Client: The target is 50S ribosomal protein L7 from Bacillota: MNETQRKVLLLLGLARKARKLEIGEEPCGIACRSGKAKLLLIAHDAGDHTFRRARSYCRAGKPPYLCVPFTKDELGDALGCNACALCAILDAPFAKAFLEDLPELAQQHEEILQELTRQTARVQKRRQEEKAHRKNVRFGKK

The starting nanobody, numbered sequentially, is: QVQLVESGGGLVQVGGSLRLSCVVSGSIFSSAFIGWYRQAPGKRREMVADIFSAGYIFYAGSVKGRFTISRDNAKKTSYLQMNNVKPEDTGVYYCRLRSQGIYWGQGTQVTVSS

A model of the two together, with the target as the first chain:
């Protein structure tokens, strides 16, 4: 495993600690149905049943999903569990950063990266508008 | 319709070499993981090797240093080069494609004789 791959797994660990990651089939299914999941990740050695369930969570075209170049054991180690065949990133900026740090995967999934980039831009724009509104309310209004 | 056709199986002597091929039709090959799995009689199917790109290649511990997986995206083909084969390498070898779906070939028999 190269240094870039180790960095990406550390990013996933941080996402979990920040409560921006769901782990396992049922929590991922709930997150997908509720619209909270932004990117569904499938270990490349996940069983066929797990892959089919993951795909079924995304039949409405959202969220996007992809197989990642990590085993269940590698993902589990990064996330503090025995094995992880399926996990879901709940934050578009984290999902974008994750995919960007795997450039060969990103190149083959440009439409996913473009969608995550658009979602990230909308999140950033809303945050700037909220900052400006709070500043205006704070300094100029009752 | 996606189809995977394995070839190159057969009888090989212990310590010998064999090259398996898997030709894929009807799918987007370049965005997929393509792998080789094997099943010995009475045993479960196990992963042998998996490849997405030159930087994303995986091997089972039992075959590391002996087997090499590769892919040719222009020919939509994956290869498994099997060197220094052992009796425990005997089994049916299946090609698997995982992308937007899961697709398996019908398998090719490899028999290692002493």
């Amino acid at each position: 495993m190269n240094e870039t791959q180790r960095k990406v797994l550390l990013l996933l660990g941080l996402a979990r600690k920040a409560r921006k990651l769901e782990i396992g089939e049922e929590p991922c299914g709930i997150a997908c149905r509720s619209g909270k999941a932004k990117l569904l990740l499938i270990a490349h050695d996940a069983g066929d049943h797990t892959f089919r369930r993951a795909r079924s969570y995304c039949r409405a075209g959202k969220p996007p999903y992809l197989c990642v170049p990590f085993t269940k054991d590698e993902l589990g180690d990064a996330l503090g569990c025995n094995a992880c065949a399926l996990c879901a990133i709940l934050d578009a900026p984290f999902a974008k950063a994750f995919l960007e740090d795997l450039p060969e995967l990103a190149q083959q999934h440009e439409e996913i990266l473009q969608e995550l980039t658009r979602q990230t831009a909308r999140v950033q724009k809303r945050r700037q508008e909220e900052k400006a509104h709070r500043k205006n309310v704070r300094f100029g209004k009752k | 319709q996606v189809q995977l056709v394995e070839s190159g199986g057969g009888l090989v002597q212990v310590g010998g070499s064999l090259r398996l091929s898997c030709v894929v039709s009807g799918s987007i090959f370049s965005s997929a993981f393509i792998g080789w799995y094997r099943q010995a009689p009475g045993k479960r199917r196990e992963m042998v090797a998996d490849i997405f790109s030159a930087g994303y290649i995986f091997y089972a511990g039992s075959v590391k240093g002996r087997f090499t997986i590769s892919r040719d995206n222009a020919k939509k083909t994956s290869y498994l080069q099997m060197n220094n084969v052992k009796p425990e390498d005997t089994g049916v070898y299946y090609c698997r494609l995982r992308s937007q779906g899961i697709y398996w070939g019908q398998g090719t028999q490899v028999t290692v004789s002493s």

Consultant: All structures and binding effects here are model predictions, and experiments could show otherwise.

Client: The nanobody's S99, in CDR3, only grazes target F51 and Y65. Does S99G make it a better or a worse binder?

Consultant: A much better one, by prediction. G99 is just as peripheral, but CDR2 gains contacts with target E104 and L105. Glycine may free the loop so the whole nanobody seats better. This variant becomes the parent sequence.

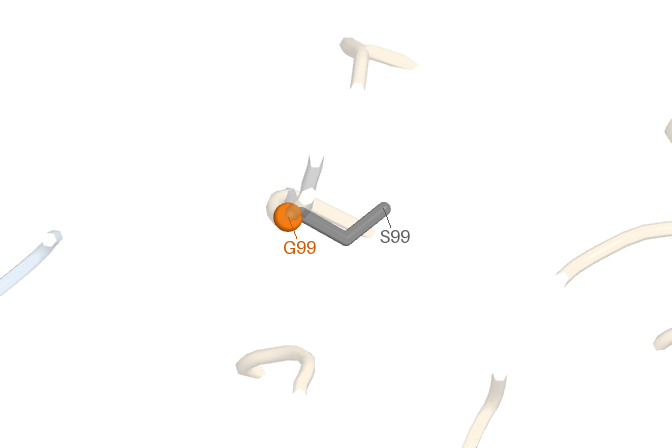
S99G, with no target residue near enough to draw; close-ups show old side chains gray, new ones orange and target residues blue. Each close-up shows one of several predicted models, with close polar atoms joined by dashes; only those that persist from model to model count as bonds in the text.

Client: R98 in CDR3 forms a salt bridge with target D48, hydrogen-bonds to the A46 backbone and lies against F51 and C67. How does R98M compare with the parent sequence?

Consultant: It probably underperforms by a wide margin, and no reliable pose emerges. Methionine cannot replace arginine's polar contacts, which this parent seems to need.

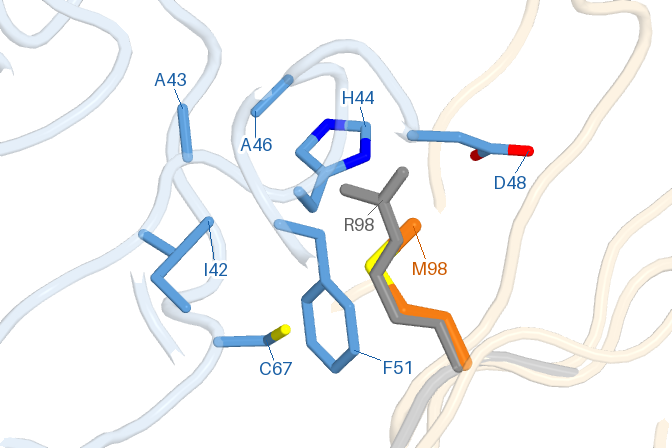
R98M overlaid on the parent pose, near target A46, D48, F51 and C67.

Client: S31 in CDR1 brushes target Q108 and H109. Does S31Y compromise recognition?

Consultant: Yes, severely in the prediction, which finds no dependable placement. A large ring may not fit beside that end of the target helix.

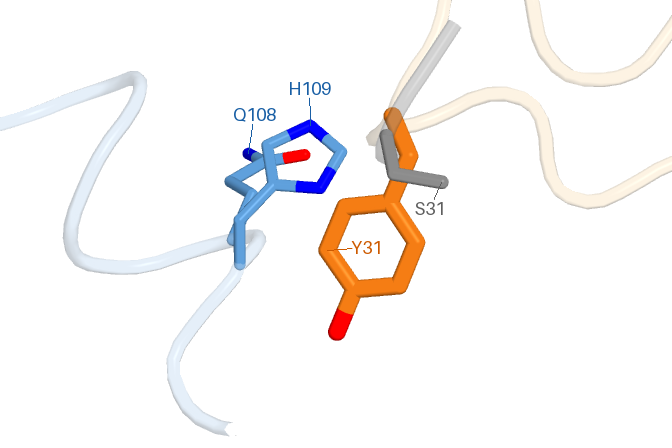
S31Y beside target Q108 and H109.

Client: Y56 in CDR2 rests on target Q5, P69, E104 and L105. Is Y56G a poorer binder?

Consultant: Yes, far poorer as modelled. Glycine keeps no steady contact, and the nanobody also loses S30's hydrogen bond to target Q108 and two contacts with E104. The ring probably braces CDR2 across this patch.

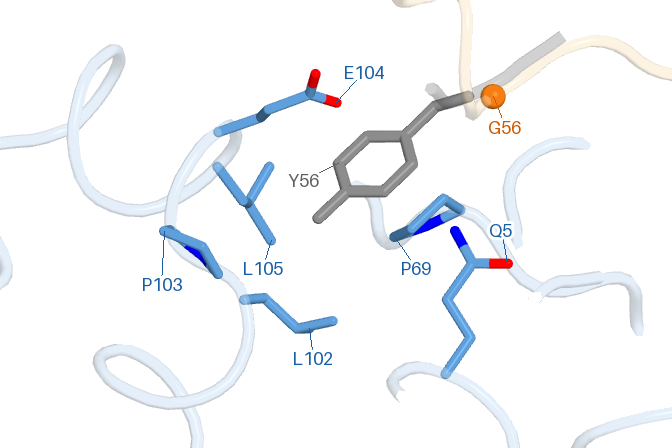
Y56G near target Q5, P69, E104 and L105.

Client: Take S53G+F58H+R98M+Q100G. S53 hydrogen-bonds to target E104, F58 covers H44 and P69, R98 pairs with D48, and Q100's backbone bonds to target R55 and Y65. Upgrade or downgrade?

Consultant: A large predicted downgrade, without a credible pose. R98M alone already does that to this parent, so we learn little about the other edits.

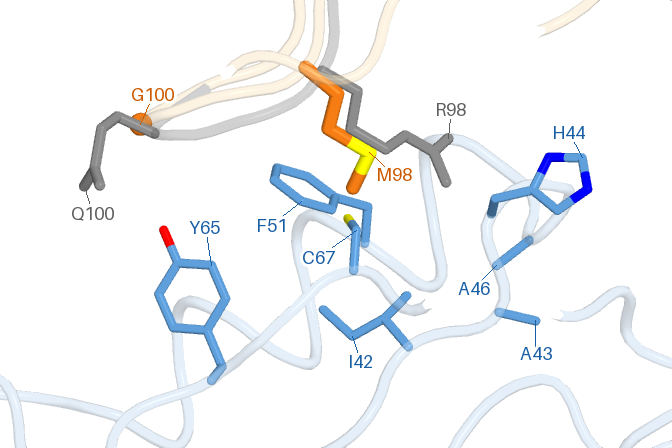
R98M and Q100G overlaid on the parent pose, near target H44, F51, Y65 and C67.

Client: F52 in CDR2 leans on target L105 and Q108. What's the binding outcome of F52Y?

Consultant: No meaningful shift is predicted. Tyrosine keeps both partners, though neighboring CDR2 residues lose some contact with target E104 and L105. The shared ring probably does the work, and the parent sequence stays.

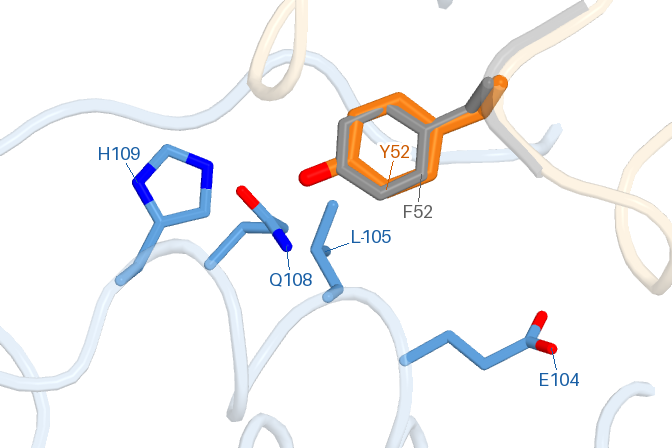
F52Y beside target L105 and Q108.

Client: F58 in CDR2 sits against target H44 and P69. Would F58T bind better or worse?

Consultant: Better, the model suggests. Threonine gives up P69 but hydrogen-bonds to H44, while the nanobody's D50 loses its own bond to that histidine. R98 gains a bond to the H44 backbone, F33 reaches target L105, and G55's backbone switches from target E104 to N2. A small hydroxyl-bearing side chain seems to suit H44. F58T joins the parent sequence.

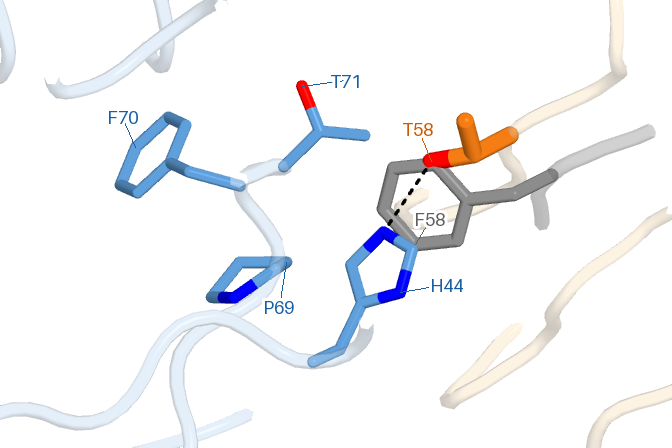
F58T near target H44, P69 and T71.

Client: R98 now bonds to the backbone of target H44 and A46, besides pairing with D48. How does R98M fare against this parent?

Consultant: It probably falls far short, with no trustworthy pose. F58T evidently does not make up for the lost polar contacts.

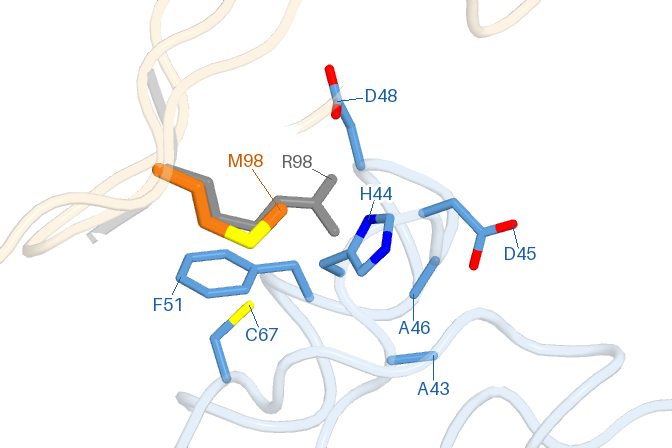
R98M overlaid on the parent pose, near target H44, A46 and D48.

Client: Consider I28A+T58F+R98M+G99S. I28 has no steady partner, T58 bonds to target H44, R98 pairs with D48, and G99 skims F51 and Y65. Is recognition compromised?

Consultant: Yes, heavily, according to the model. The nanobody adopts a different pose, with F58 on target E3 and K7, and M98 on L11, L14 and F94. Undoing both earlier gains while removing the arginine plausibly leaves too little to hold the original site.

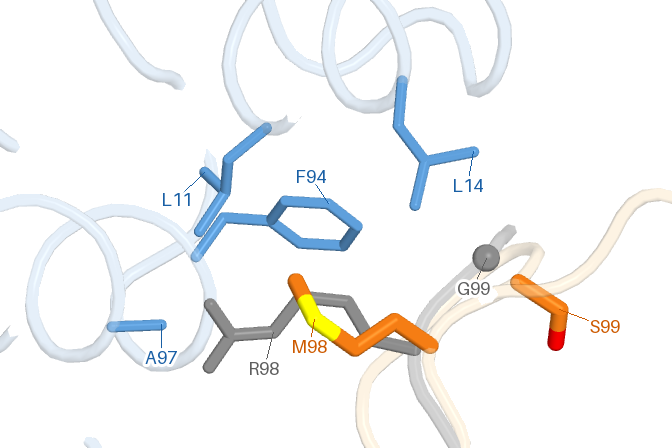
R98M and G99S near target L11, L14 and F94, with the parent laid onto the variant's pose.

Client: I34 also lacks a steady partner. With the same contacts at stake at 58, 98 and 99, is I34V+T58F+R98M+G99S a poorer binder than the parent sequence?

Consultant: Yes, it is predicted to be much poorer, and its placement is uncertain. The three edits shared with the previous variant are the likelier cause, though I34V is not isolated.

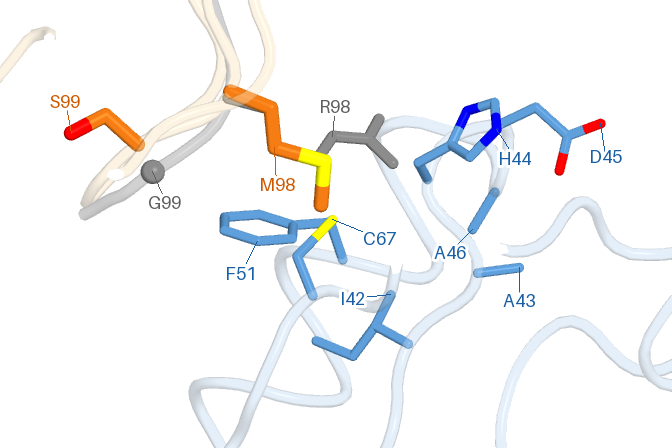
R98M and G99S overlaid on the parent pose, near target H44, F51 and C67.

Client: Next is F33Q+D50N+F52W+Y56E. F33 spans target H44, C67, V68, P69 and L105. D50 touches H44, F52 meets L105 and Q108, and Y56 covers Q5, P69, L102, E104 and L105. Upgrade or downgrade?

Consultant: A steep downgrade is expected, with no convincing pose. Two rings on a largely nonpolar surface turn polar, and E56 could repel target E104, but no single edit can be blamed.

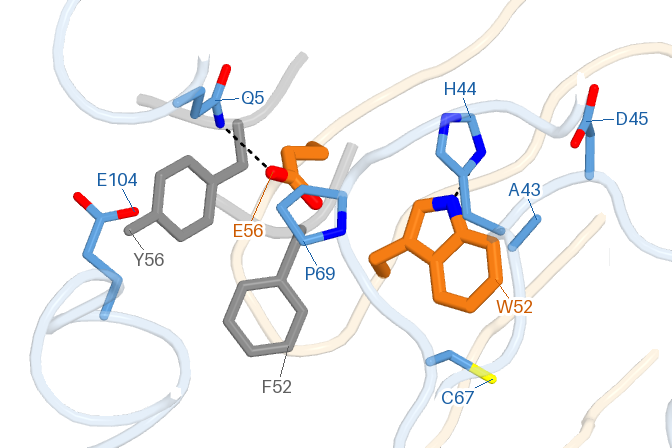
Y56E and F52W near target Q5, H44, P69 and E104.

Client: Q100 in CDR3 hydrogen-bonds through its backbone to target R55. What does Q100L do to binding?

Consultant: It brings a large predicted reduction, and the pose becomes unreliable. Leucine could make the same backbone bond, so the contacts don't explain this.

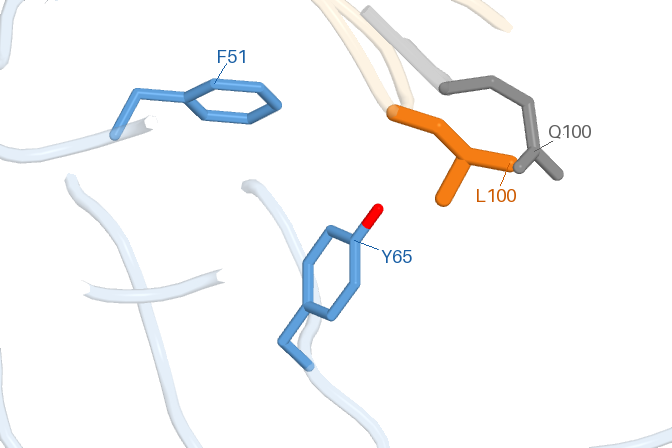
Q100L overlaid on the parent pose, near target F51 and Y65.

Client: F33 in CDR1 lies across target H44, C67 to P69, and L105. Does F33I give a better or a worse binder?

Consultant: A far worse one in the model. The pose shifts: isoleucine touches H44, F51 and C67, the nanobody's F52 slides from L105 to H44 and P69, and S30 loses its bond to Q108. R96 gains a salt bridge to target D48, which does not compensate. Position 33 seems to need a broad, flat side chain as well as a nonpolar one.

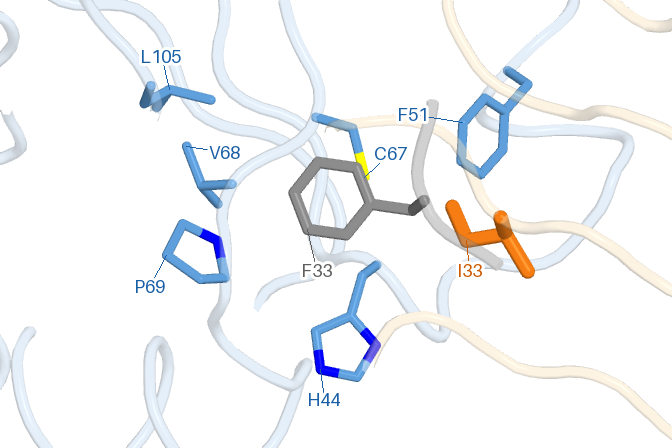
F33I among target H44, F51, C67, V68, P69 and L105.

Client: S30 bonds to target Q108, S31 grazes Q108 and H109, Y56 covers the patch around P69 and L105, and G99 skims F51 and Y65. How does S30Y+S31E+Y56L+G99R compare?

Consultant: It probably does far worse than the parent sequence, and no pose is well supported. Enlarging three small residues and removing a ring could each disturb the fit.

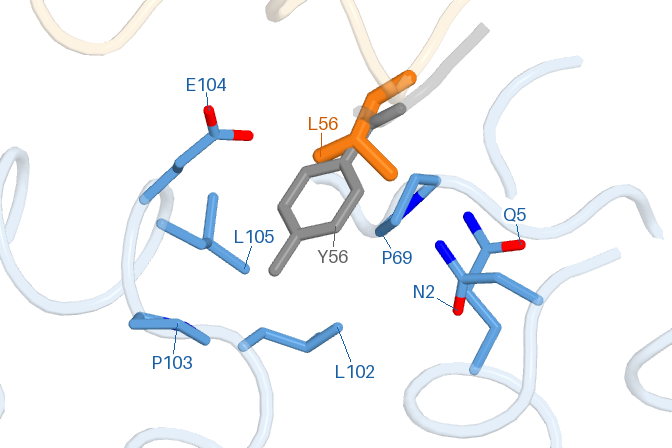
Y56L near target Q5, P69, E104 and L105.

Client: T58 touches and hydrogen-bonds to target H44. Does T58K compromise recognition?

Consultant: Yes, the predicted loss is large. Lysine still touches H44 and adds a salt bridge to target E74, while D50 regains its H44 bond. However, position 58's hydrogen bond goes, as does G55's to target N2. An exposed salt bridge on a flexible chain may repay little of that.

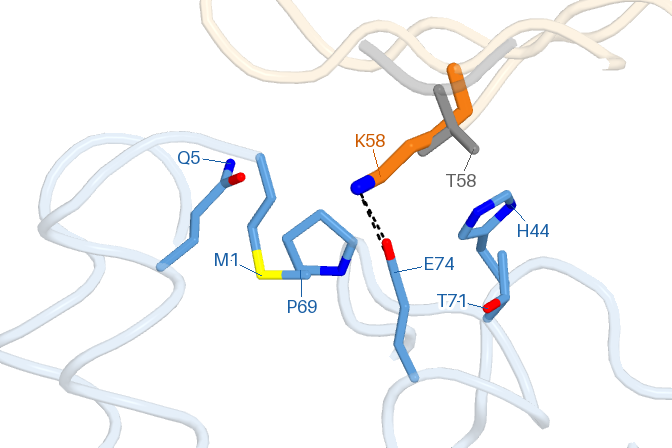
T58K near target H44, P69 and E74.

Client: D50 and T58 contact target H44, S53 bonds to E104, and Y56 spans Q5, P69 and L102 through to L105. Is D50S+S53R+Y56K+T58Y a poorer binder?

Consultant: Yes, much poorer by prediction, with no settled pose. Positive charges near target E104 do not rescue it. Losing the Y56 ring is one suspect among four edits.

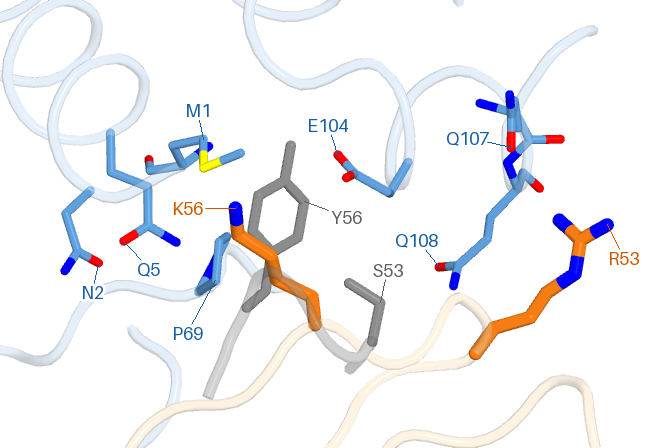
Y56K and S53R near target Q5, P69, E104 and Q108.

Client: Take G55R+T58F+R98M+I102L. G55's backbone bonds to target N2, T58 bonds to H44, R98 pairs with D48 and bonds to the H44 and A46 backbone, and I102 touches D48, F51 and R52. Upgrade or downgrade?

Consultant: A predicted upgrade. The nanobody's new R55 forms a salt bridge with target E104, F58 covers H44 and P69 again, M98 nestles against I42, H44, F51 and C67, and L102 keeps D48 and F51. R96 picks up the bond to the A46 backbone, D50 bonds to H44, and G99's backbone bonds to target Y65.

R98M is therefore tolerable in this setting, perhaps because R96 inherits part of the arginine's role while the new salt bridge steadies CDR2. No edit earns the credit alone, and all four are kept.

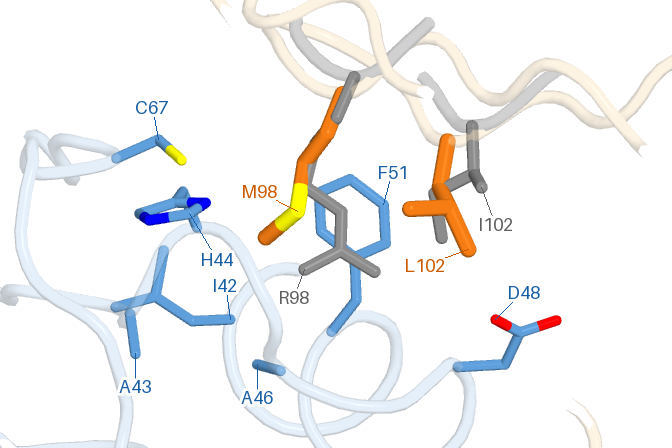
R98M and I102L near target I42, H44, D48, F51 and C67.

Client: Which design comes out best?

Consultant: That last variant, G55R+R98M+S99G+I102L relative to the start. It is predicted to bind far better than the starting nanobody, with a confidently modelled interface: QVQLVESGGGLVQVGGSLRLSCVVSGSIFSSAFIGWYRQAPGKRREMVADIFSARYIFYAGSVKGRFTISRDNAKKTSYLQMNNVKPEDTGVYYCRLMGQGLYWGQGTQVTVSS

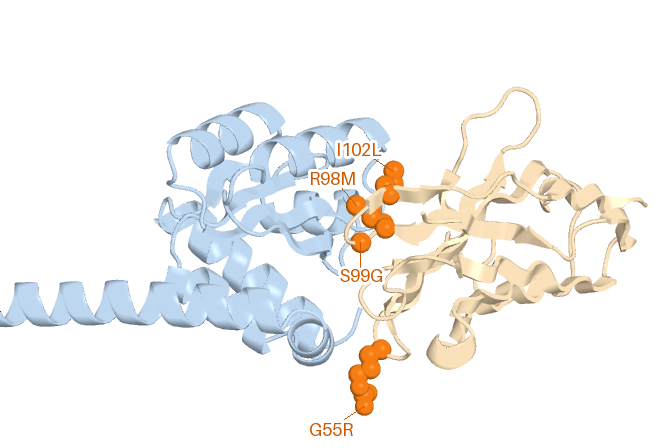
The final complex, with the target pale blue, the nanobody pale orange and side chains that differ from the start as orange spheres.

Client: What does this target want from a binder?

Consultant: The predictions favor aromatic rings at nanobody positions 33, 52 and 56, covering target C67 to P69 and L105. Phenylalanine or tyrosine serves at 52. Target H44 is a hub, met by D50, R96 and either threonine or phenylalanine at 58. Target E104 takes a hydrogen bond from S53 and, in the best design, a salt bridge from arginine at 55.

In CDR3, they favor glycine at 99, glutamine at 100, and isoleucine or leucine at 102 against target F51, with framework W104 bonding to target D48. Position 98 needs arginine unless other edits support methionine, as in the best design.

They argue against removing the rings at 33 or 56, placing tyrosine at 31 or leucine at 100, and trading threonine at 58 for lysine, even though that adds a salt bridge.